Engineer: The target is a MarR family transcriptional regulator from Carboxydothermus.

Target sequence: MEELLHRLAAVFKFKEEWQLEKTGLSSQELFVLEHLQEGEKFRFGQFARKFGLKPSTLTGIIDRLEQKGLVMRKRDEKDRKAVYLVLTDKGRELVAEHFQEDREFYQALLKNLTYREKQQFLDLLTKILPADLGELLPGGEEK

Starting minibinder: SSSSGSSAAKRARKIAKYTEIREELMEELREAREEGSERAERKAPILEMEISLIDRLLAALRA

Modelled complex:
Amino acid sequence: MEELLHRLAAVFKFKEEWQLEKTGLSSQELFVLEHLQEGEKFRFGQFARKFGLKPSTLTGIIDRLEQKGLVMRKRDEKDRKAVYLVLTDKGRELVAEHFQEDREFYQALLKNLTYREKQQFLDLLTKILPADLGELLPGGEEK
Amino acid sequence: SSSSGSSAAKRARKIAKYTEIREELMEELREAREEGSERAERKAPILEMEISLIDRLLAALRA
């Protein structure tokens, strides 16, 4: 089991590295773009808290995405002090291609499973995903 | 900001790294296909997927 899980992790790592190299993005930049595509509207502070980032770090990520023409800042129509983030048309196209690549990758990963086996796989994932990884990573608890 | 020498050197190191990894994976796949055990048969499709993704990565690095 452990060797197969390690190889699966390598497959996900190679997929991500290919996508990052193809787009010229950092993993944090791509992560931010993915969440903007979901149609969520955030002020900078709210966005930073949701992803556990310092506001200055998020500002740097957004500046680079703006320089690449992938996002822009807009003022809220009802609260002119509020600034929110939106994808440009170029950003939407890039993220749509990224999600299509992910769909193709997941289909290939699961191609040999029957319908019932896919249902069982989803049930098992649901059981493990809520796990508290802090207990598994002794150095990660710096509270 | 951009030092073309530094960026090109980093890209060249990645190409060399992933080319070597690809060669190792190809050898593992050849060995698994020759072995033919149940374990080897389960491993071969994963190796094929790893190699396929590395080929895409190498193509992106060379573009």

Analyst: All structures and binding outcomes here are computed predictions, not measurements.

Engineer: Are the binder changes L47K, R56H and L61M likely to strengthen binding?

Analyst: No, they are predicted to weaken it. The original side chains, all on the binder's second helix, rest against the target's R7, W18 and E21, respectively. Lysine may be repelled by R7, but the variant has no reliable placement, and the three effects can't be separated.

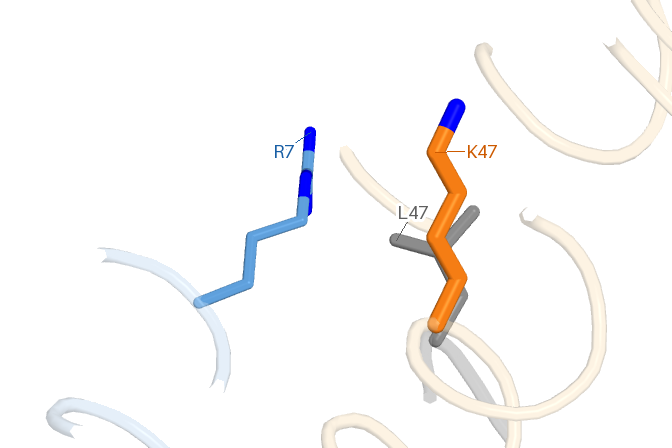
L47K beside target R7, with the old side chain gray, the new one orange and the target blue. Here and below, any dashes link polar atoms that lie close in one sampled model; the discussion ignores those that don't recur across predictions.

Engineer: Would L53F tighten or loosen the grip on the target?

Analyst: Neither, in the prediction, so the starting design stays. Leucine lies against the target's V11, F14 and K15. The larger phenylalanine also reaches W18 and F105, and binder R39 gains a salt bridge to target E3, yet these extra contacts bring no clear benefit.

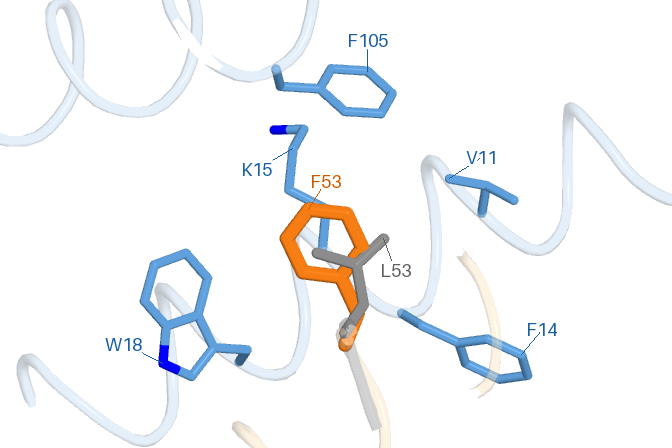
L53F among target V11, F14, K15, W18 and F105.

Engineer: Should I expect E50D with R56N to leave binding intact, or change it?

Analyst: Expect a large change for the worse. Binder E50 forms a salt bridge with target R7 and leans on V11 and F14, while binder R56 lies against target W18. Both replacements are shorter and may fail to reach, though no dependable structure confirms that.

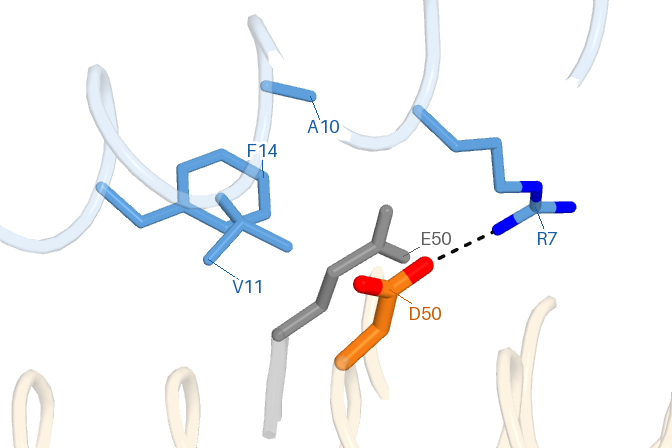
E50D near target R7, A10, V11 and F14.

Engineer: Are E28Y, R56G and L61R likely to improve binding?

Analyst: No, predicted binding is far weaker, with no convincing fit. Tyrosine cannot keep binder E28's salt bridge to target R7, and glycine leaves no side chain for target W18 and tends to destabilize helices. Arginine might pair with target E21, but any benefit is outweighed.

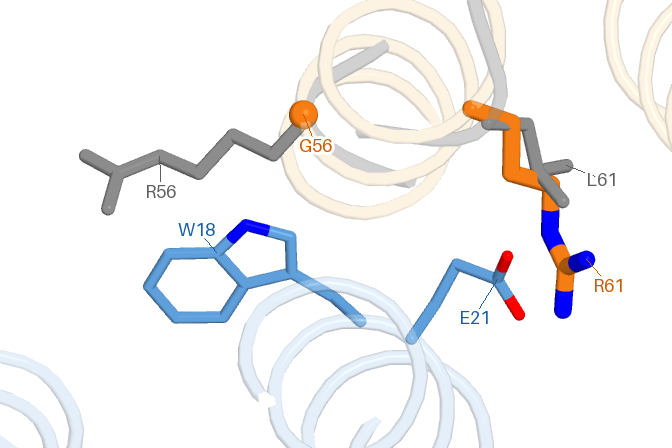
L61R and R56G near target W18 and E21, overlaid on the earlier design's pose.

Engineer: Would M49Y with R56I tighten or loosen the hold?

Analyst: Loosen it, by prediction. Binder M49 fits against the target's V11, A108 and L109, where a rigid ring may suit less well than flexible methionine. Isoleucine could also cover target W18 poorly. With the binder's position uncertain, either could be responsible.

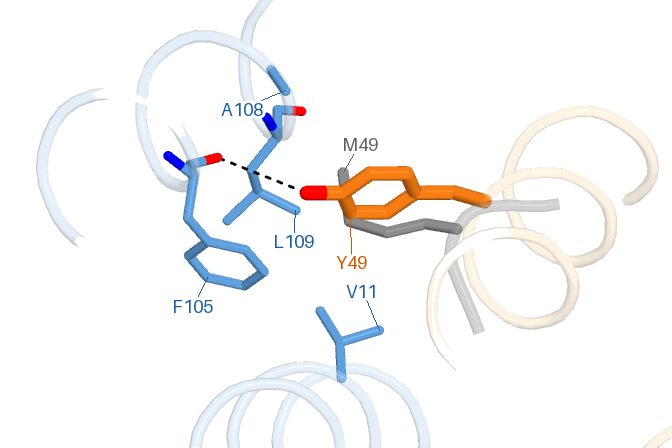
M49Y beside target V11, F105, A108 and L109.

Engineer: Should binding survive L53A and L61Y unchanged?

Analyst: No, it is expected to become much worse, and no clear arrangement emerges. Alanine removes most of the side chain that meets target V11, F14 and K15, plausibly leaving a cavity. The tyrosine introduced near target E21 may contribute too.

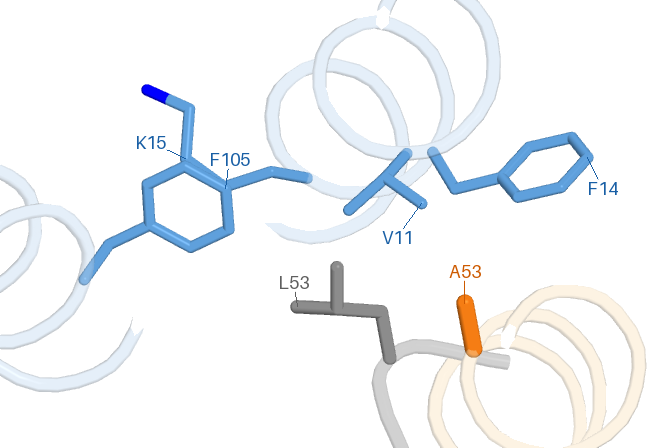
L53A facing target V11, F14, K15 and F105.

Engineer: Is E28L with E50P likely to strengthen binding?

Analyst: No, it is predicted to weaken it greatly. Both acidic partners of target R7 disappear, and proline may disrupt the binder's second helix by removing a backbone hydrogen bond. That is chemical inference, since the modelled complex is unreliable.

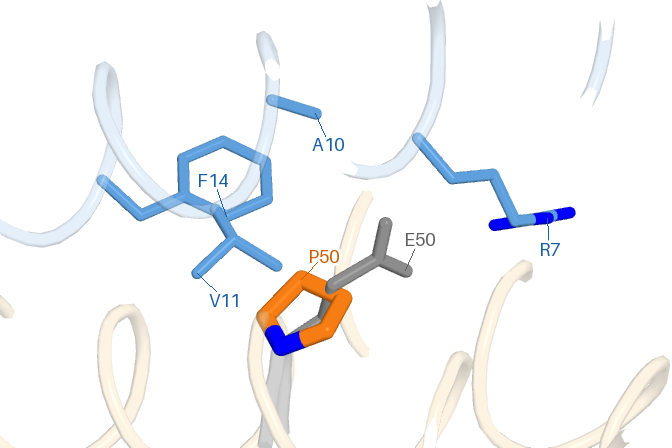
E50P near target R7, A10, V11 and F14, overlaid on the earlier design's pose.

Engineer: Would L53F, R56K and A60V together tighten or loosen the grip?

Analyst: Tighten it, in the prediction, making this the best design so far. Binder F53 again extends to target W18 and F105, K56 keeps the contact with W18, and V60 meets target E21 and K22 as alanine did. Elsewhere, binder R39 pairs with target E3, M49 reaches target F105, and E50 reaches target A10. L53F alone was neutral, so the gain seems to need at least one of the other changes. All three carry forward.

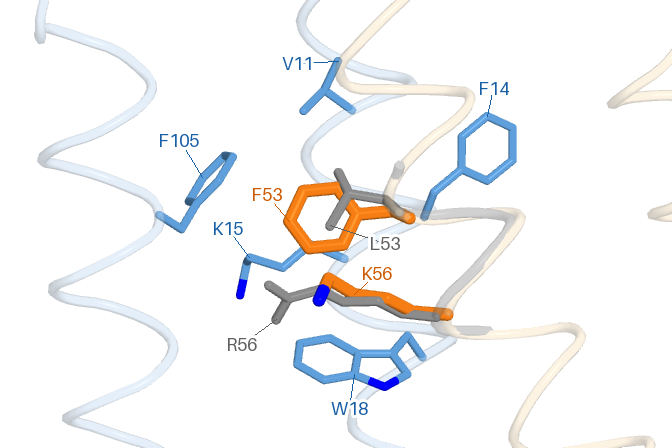
L53F and R56K against target V11, F14, K15, W18 and F105.

Engineer: Should I expect E50W with I54Y to preserve binding, or alter it?

Analyst: Expect it to worsen sharply. Tryptophan gives up the salt bridge to target R7, and both binder positions already touch target F14. Two bulky rings may crowd that surface, although there is no trustworthy fit to inspect.

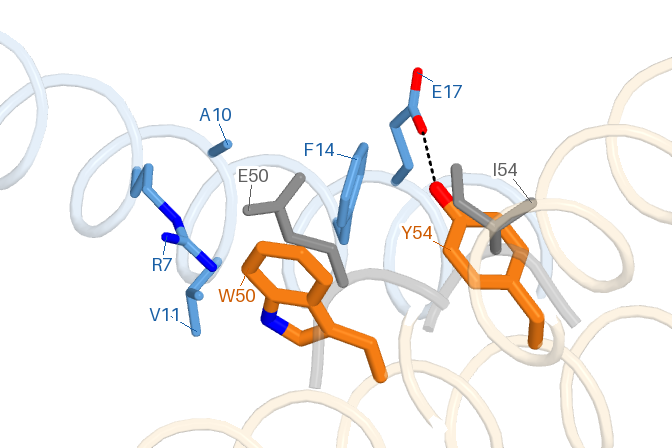
E50W and I54Y near target R7, A10, V11, F14 and E17.

Engineer: Are the binder changes Y18W and L57V likely to strengthen binding?

Analyst: No, modelled binding weakens, and the placement becomes uncertain. Binder Y18 hydrogen-bonds to target E17, while L57 contacts the target's E17, W18 and E21. Losing tyrosine's hydroxyl may matter, as may valine's shorter reach, but this round isolates neither.

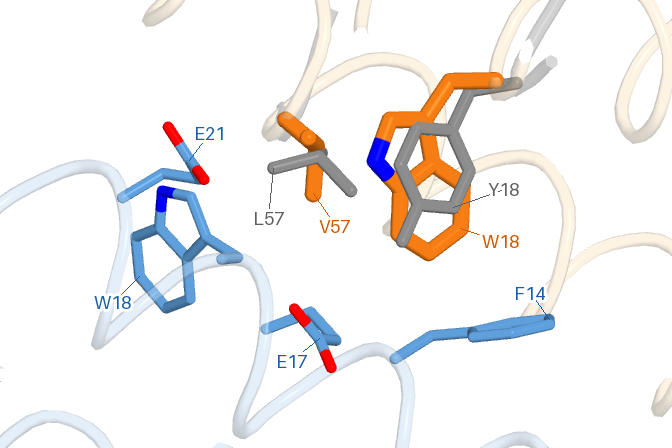
Binder L57V and Y18W near target F14, E17, W18 and E21.

Engineer: Would K14E with L25H make the grip tighter or looser?

Analyst: Much looser, by prediction, without a credible bound arrangement. Binder K14 forms a salt bridge with target E21, so glutamate could turn attraction into repulsion. Binder L25 only grazes target R7, but a polar histidine there might disturb the binder's own packing.

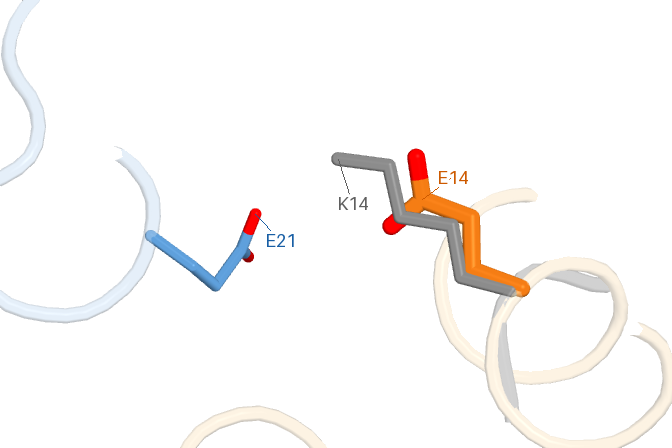
K14E beside target E21, overlaid on the earlier design's pose.

Engineer: Should I expect I46L to leave binding intact, or change it?

Analyst: Expect a change for the better, and it joins the best design so far. Isoleucine contacts target R7, whereas leucine also reaches L8 and V11. The two are the same size, but leucine branches farther from the backbone, which apparently suits this hydrophobic patch.

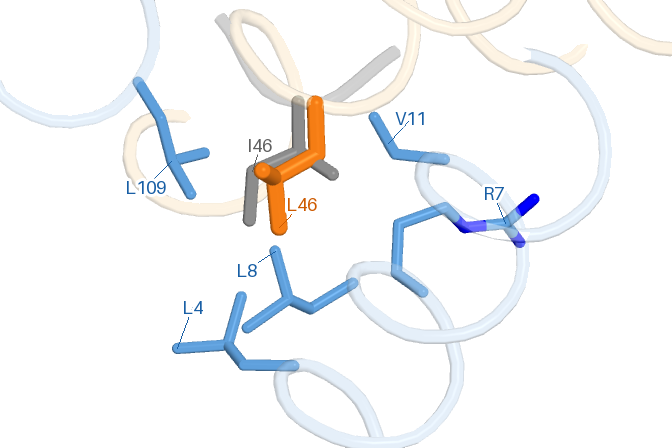
I46L among target L4, R7, L8, V11 and L109.

Engineer: Is P45A likely to strengthen binding?

Analyst: No, it is predicted to weaken it, so proline stays. Neither residue touches the target consistently, and direct contacts don't explain the loss. Binder K43 does end up near the like-charged target R7, so proline may help set the helix's local geometry, even though alanine usually suits helices better.

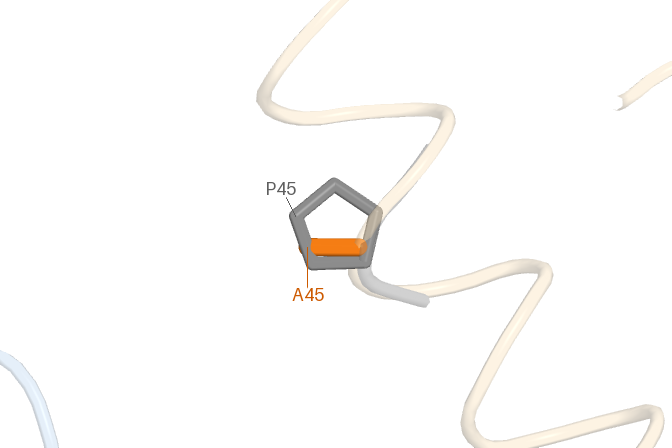
P45A on the binder, with no target residue close enough to draw.

Engineer: Would E31R with L57I tighten or loosen the hold?

Analyst: Tighten it, in the prediction, and both changes carry forward. The contacts offer little explanation. Binder position 31 has no lasting target contact before or after, and I57 keeps target E17 and W18 but loses E21. Binder E28 even comes near the similarly charged target E3.

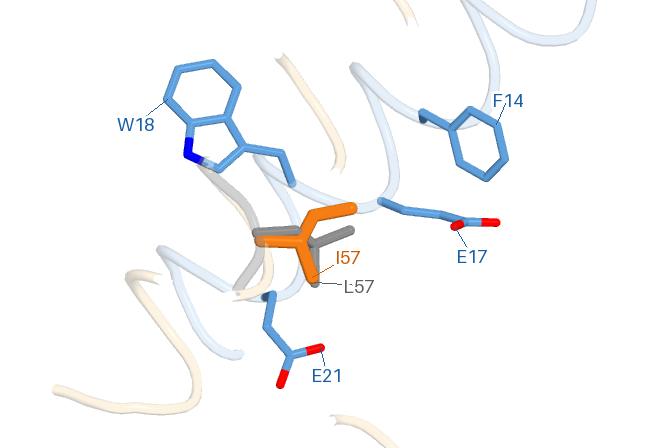
L57I beside target F14, E17, W18 and E21.

Engineer: Should K56L leave binding as it is, or shift it?

Analyst: Expect a large shift for the worse, with no settled fit. Lysine can lay its carbon chain along target W18 while keeping a positive charge near the ring or in water. Leucine is shorter, branched and uncharged, so this single change suggests that hydrophobicity alone is insufficient here.

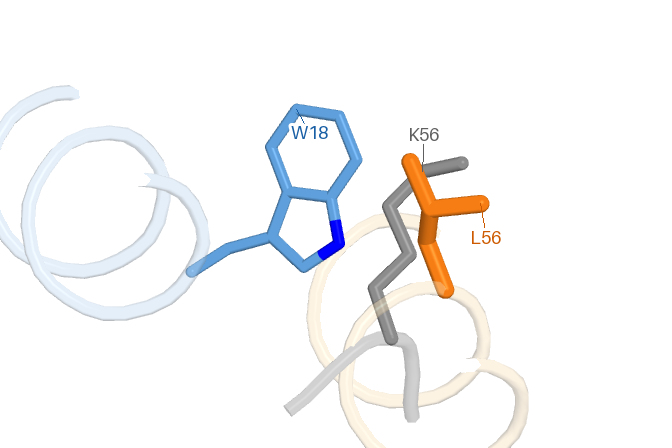
K56L next to target W18.

Engineer: Are E28L and I57T likely to improve binding?

Analyst: Yes, predicted binding improves, giving a new best design so far. Binder L28 merely brushes target R7, giving up a salt bridge but also removing a negative charge near target E3, which binder K43 now touches. The smaller, polar T57 contacts target E21 instead of E17 and W18. Relief of repulsion may help, but neither change earns the credit alone. E28L's earlier loss came alongside E50P, which now looks the likelier cause.

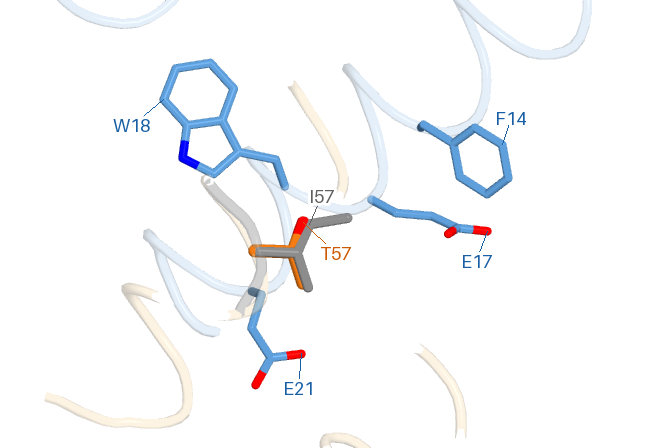
I57T near target F14, E17, W18 and E21.

Engineer: Would M49I with T57S tighten or loosen the grip?

Analyst: Loosen it, by prediction. Methionine reaches target V11, F105 and L109, while isoleucine keeps only V11, and binder F53 loses its own contact with V11. Serine just skims target E17, W18 and E21. Binder Y18 gains a hydrogen bond and packing with target E21, apparently too little to offset the thinner hydrophobic coverage.

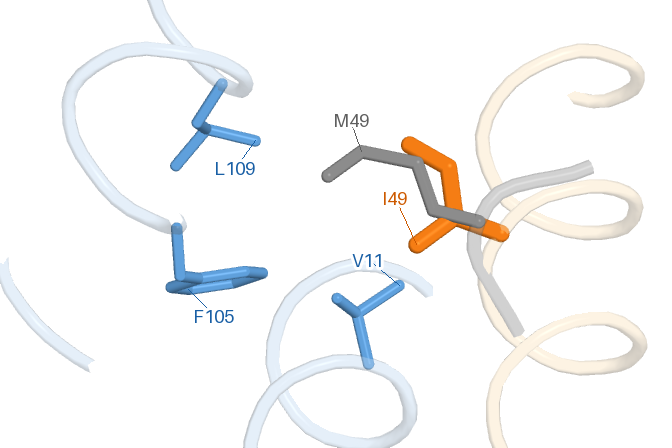
M49I facing target V11, F105 and L109.

Engineer: Should I expect M49Q, E50R and K56E to leave binding intact, or change it?

Analyst: Expect it to become far worse. Glutamine brings a polar group to target V11, F105 and L109, arginine confronts target R7 with its own charge, and glutamate replaces the lysine on target W18. Each could hurt, but the complex is too uncertain to show how.

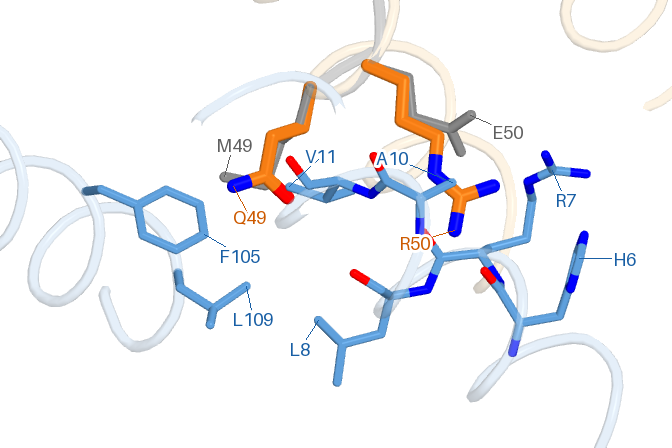
E50R and M49Q near target R7, V11, F105 and L109, overlaid on the earlier design's pose.

Engineer: Is L46Q with K56V likely to strengthen binding?

Analyst: No, computed binding is much weaker, with no reliable placement, so neither is kept. Glutamine puts an amide where leucine meets target R7, L8 and V11, and valine lacks lysine's reach and charge beside target W18. Both may contribute.

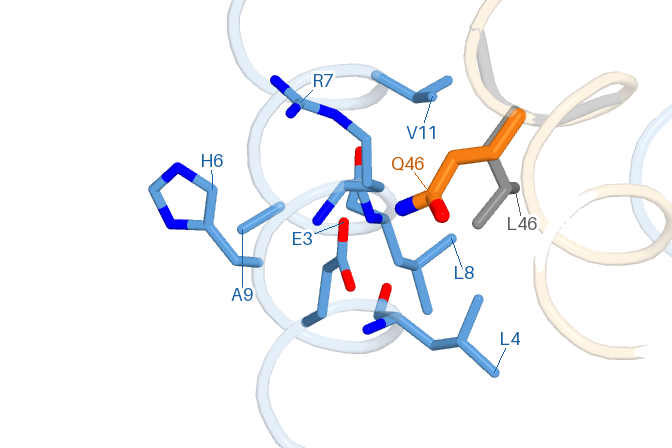
L46Q near target L4, R7, L8 and V11, overlaid on the earlier design's pose.

Engineer: Which design comes out best overall?

Analyst: The one carrying E28L, E31R, I46L, L53F, R56K, L57T and A60V. Its predicted binding is far better than the starting design's, and its interface is modelled with confidence.

Final sequence: SSSSGSSAAKRARKIAKYTEIREELMELLRRAREEGSERAERKAPLLEMEISFIDKTLAVLRA

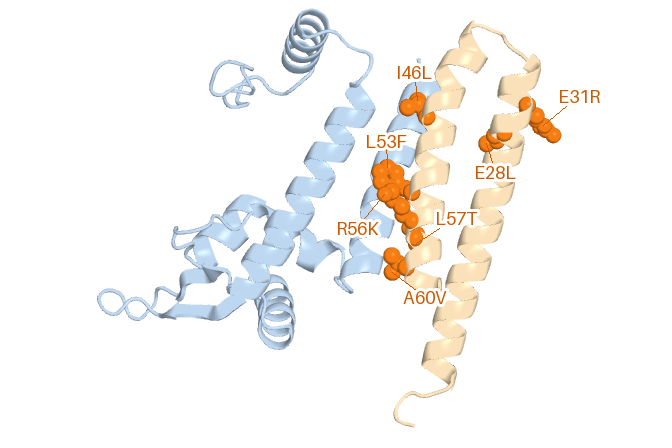
The final complex, with the target pale blue, the binder pale orange and side chains that differ from the start as orange spheres.

Engineer: What does this target want from a binder?

Analyst: The predictions favor a second helix that covers the target's L8, V11, F14, F105 and L109 with well-fitted hydrophobic side chains: leucine at 46, flexible methionine at 49, phenylalanine or leucine at 53, and isoleucine at 54. Of these, only leucine at 46 shows a gain on its own.

Around that patch, they favor glutamate at 50 for target R7, lysine at 14 for target E21, tyrosine at 18 for target E17, and a long, positive side chain at 56 for target W18. Binder R39 and K43 pair with target E3, while T57 and V60 sit by target E21. Most of these preferences rest on contacts or combined changes, so they are tentative.

The predictions argue against reversing charges at binder positions 14, 50 and 56, putting a branched hydrophobic residue at 56, making 46 or 49 polar, shrinking 53 to alanine, or swapping P45 for alanine. They also suggest judging a salt bridge by its surroundings, since the one from binder E28, close to target E3, appears dispensable.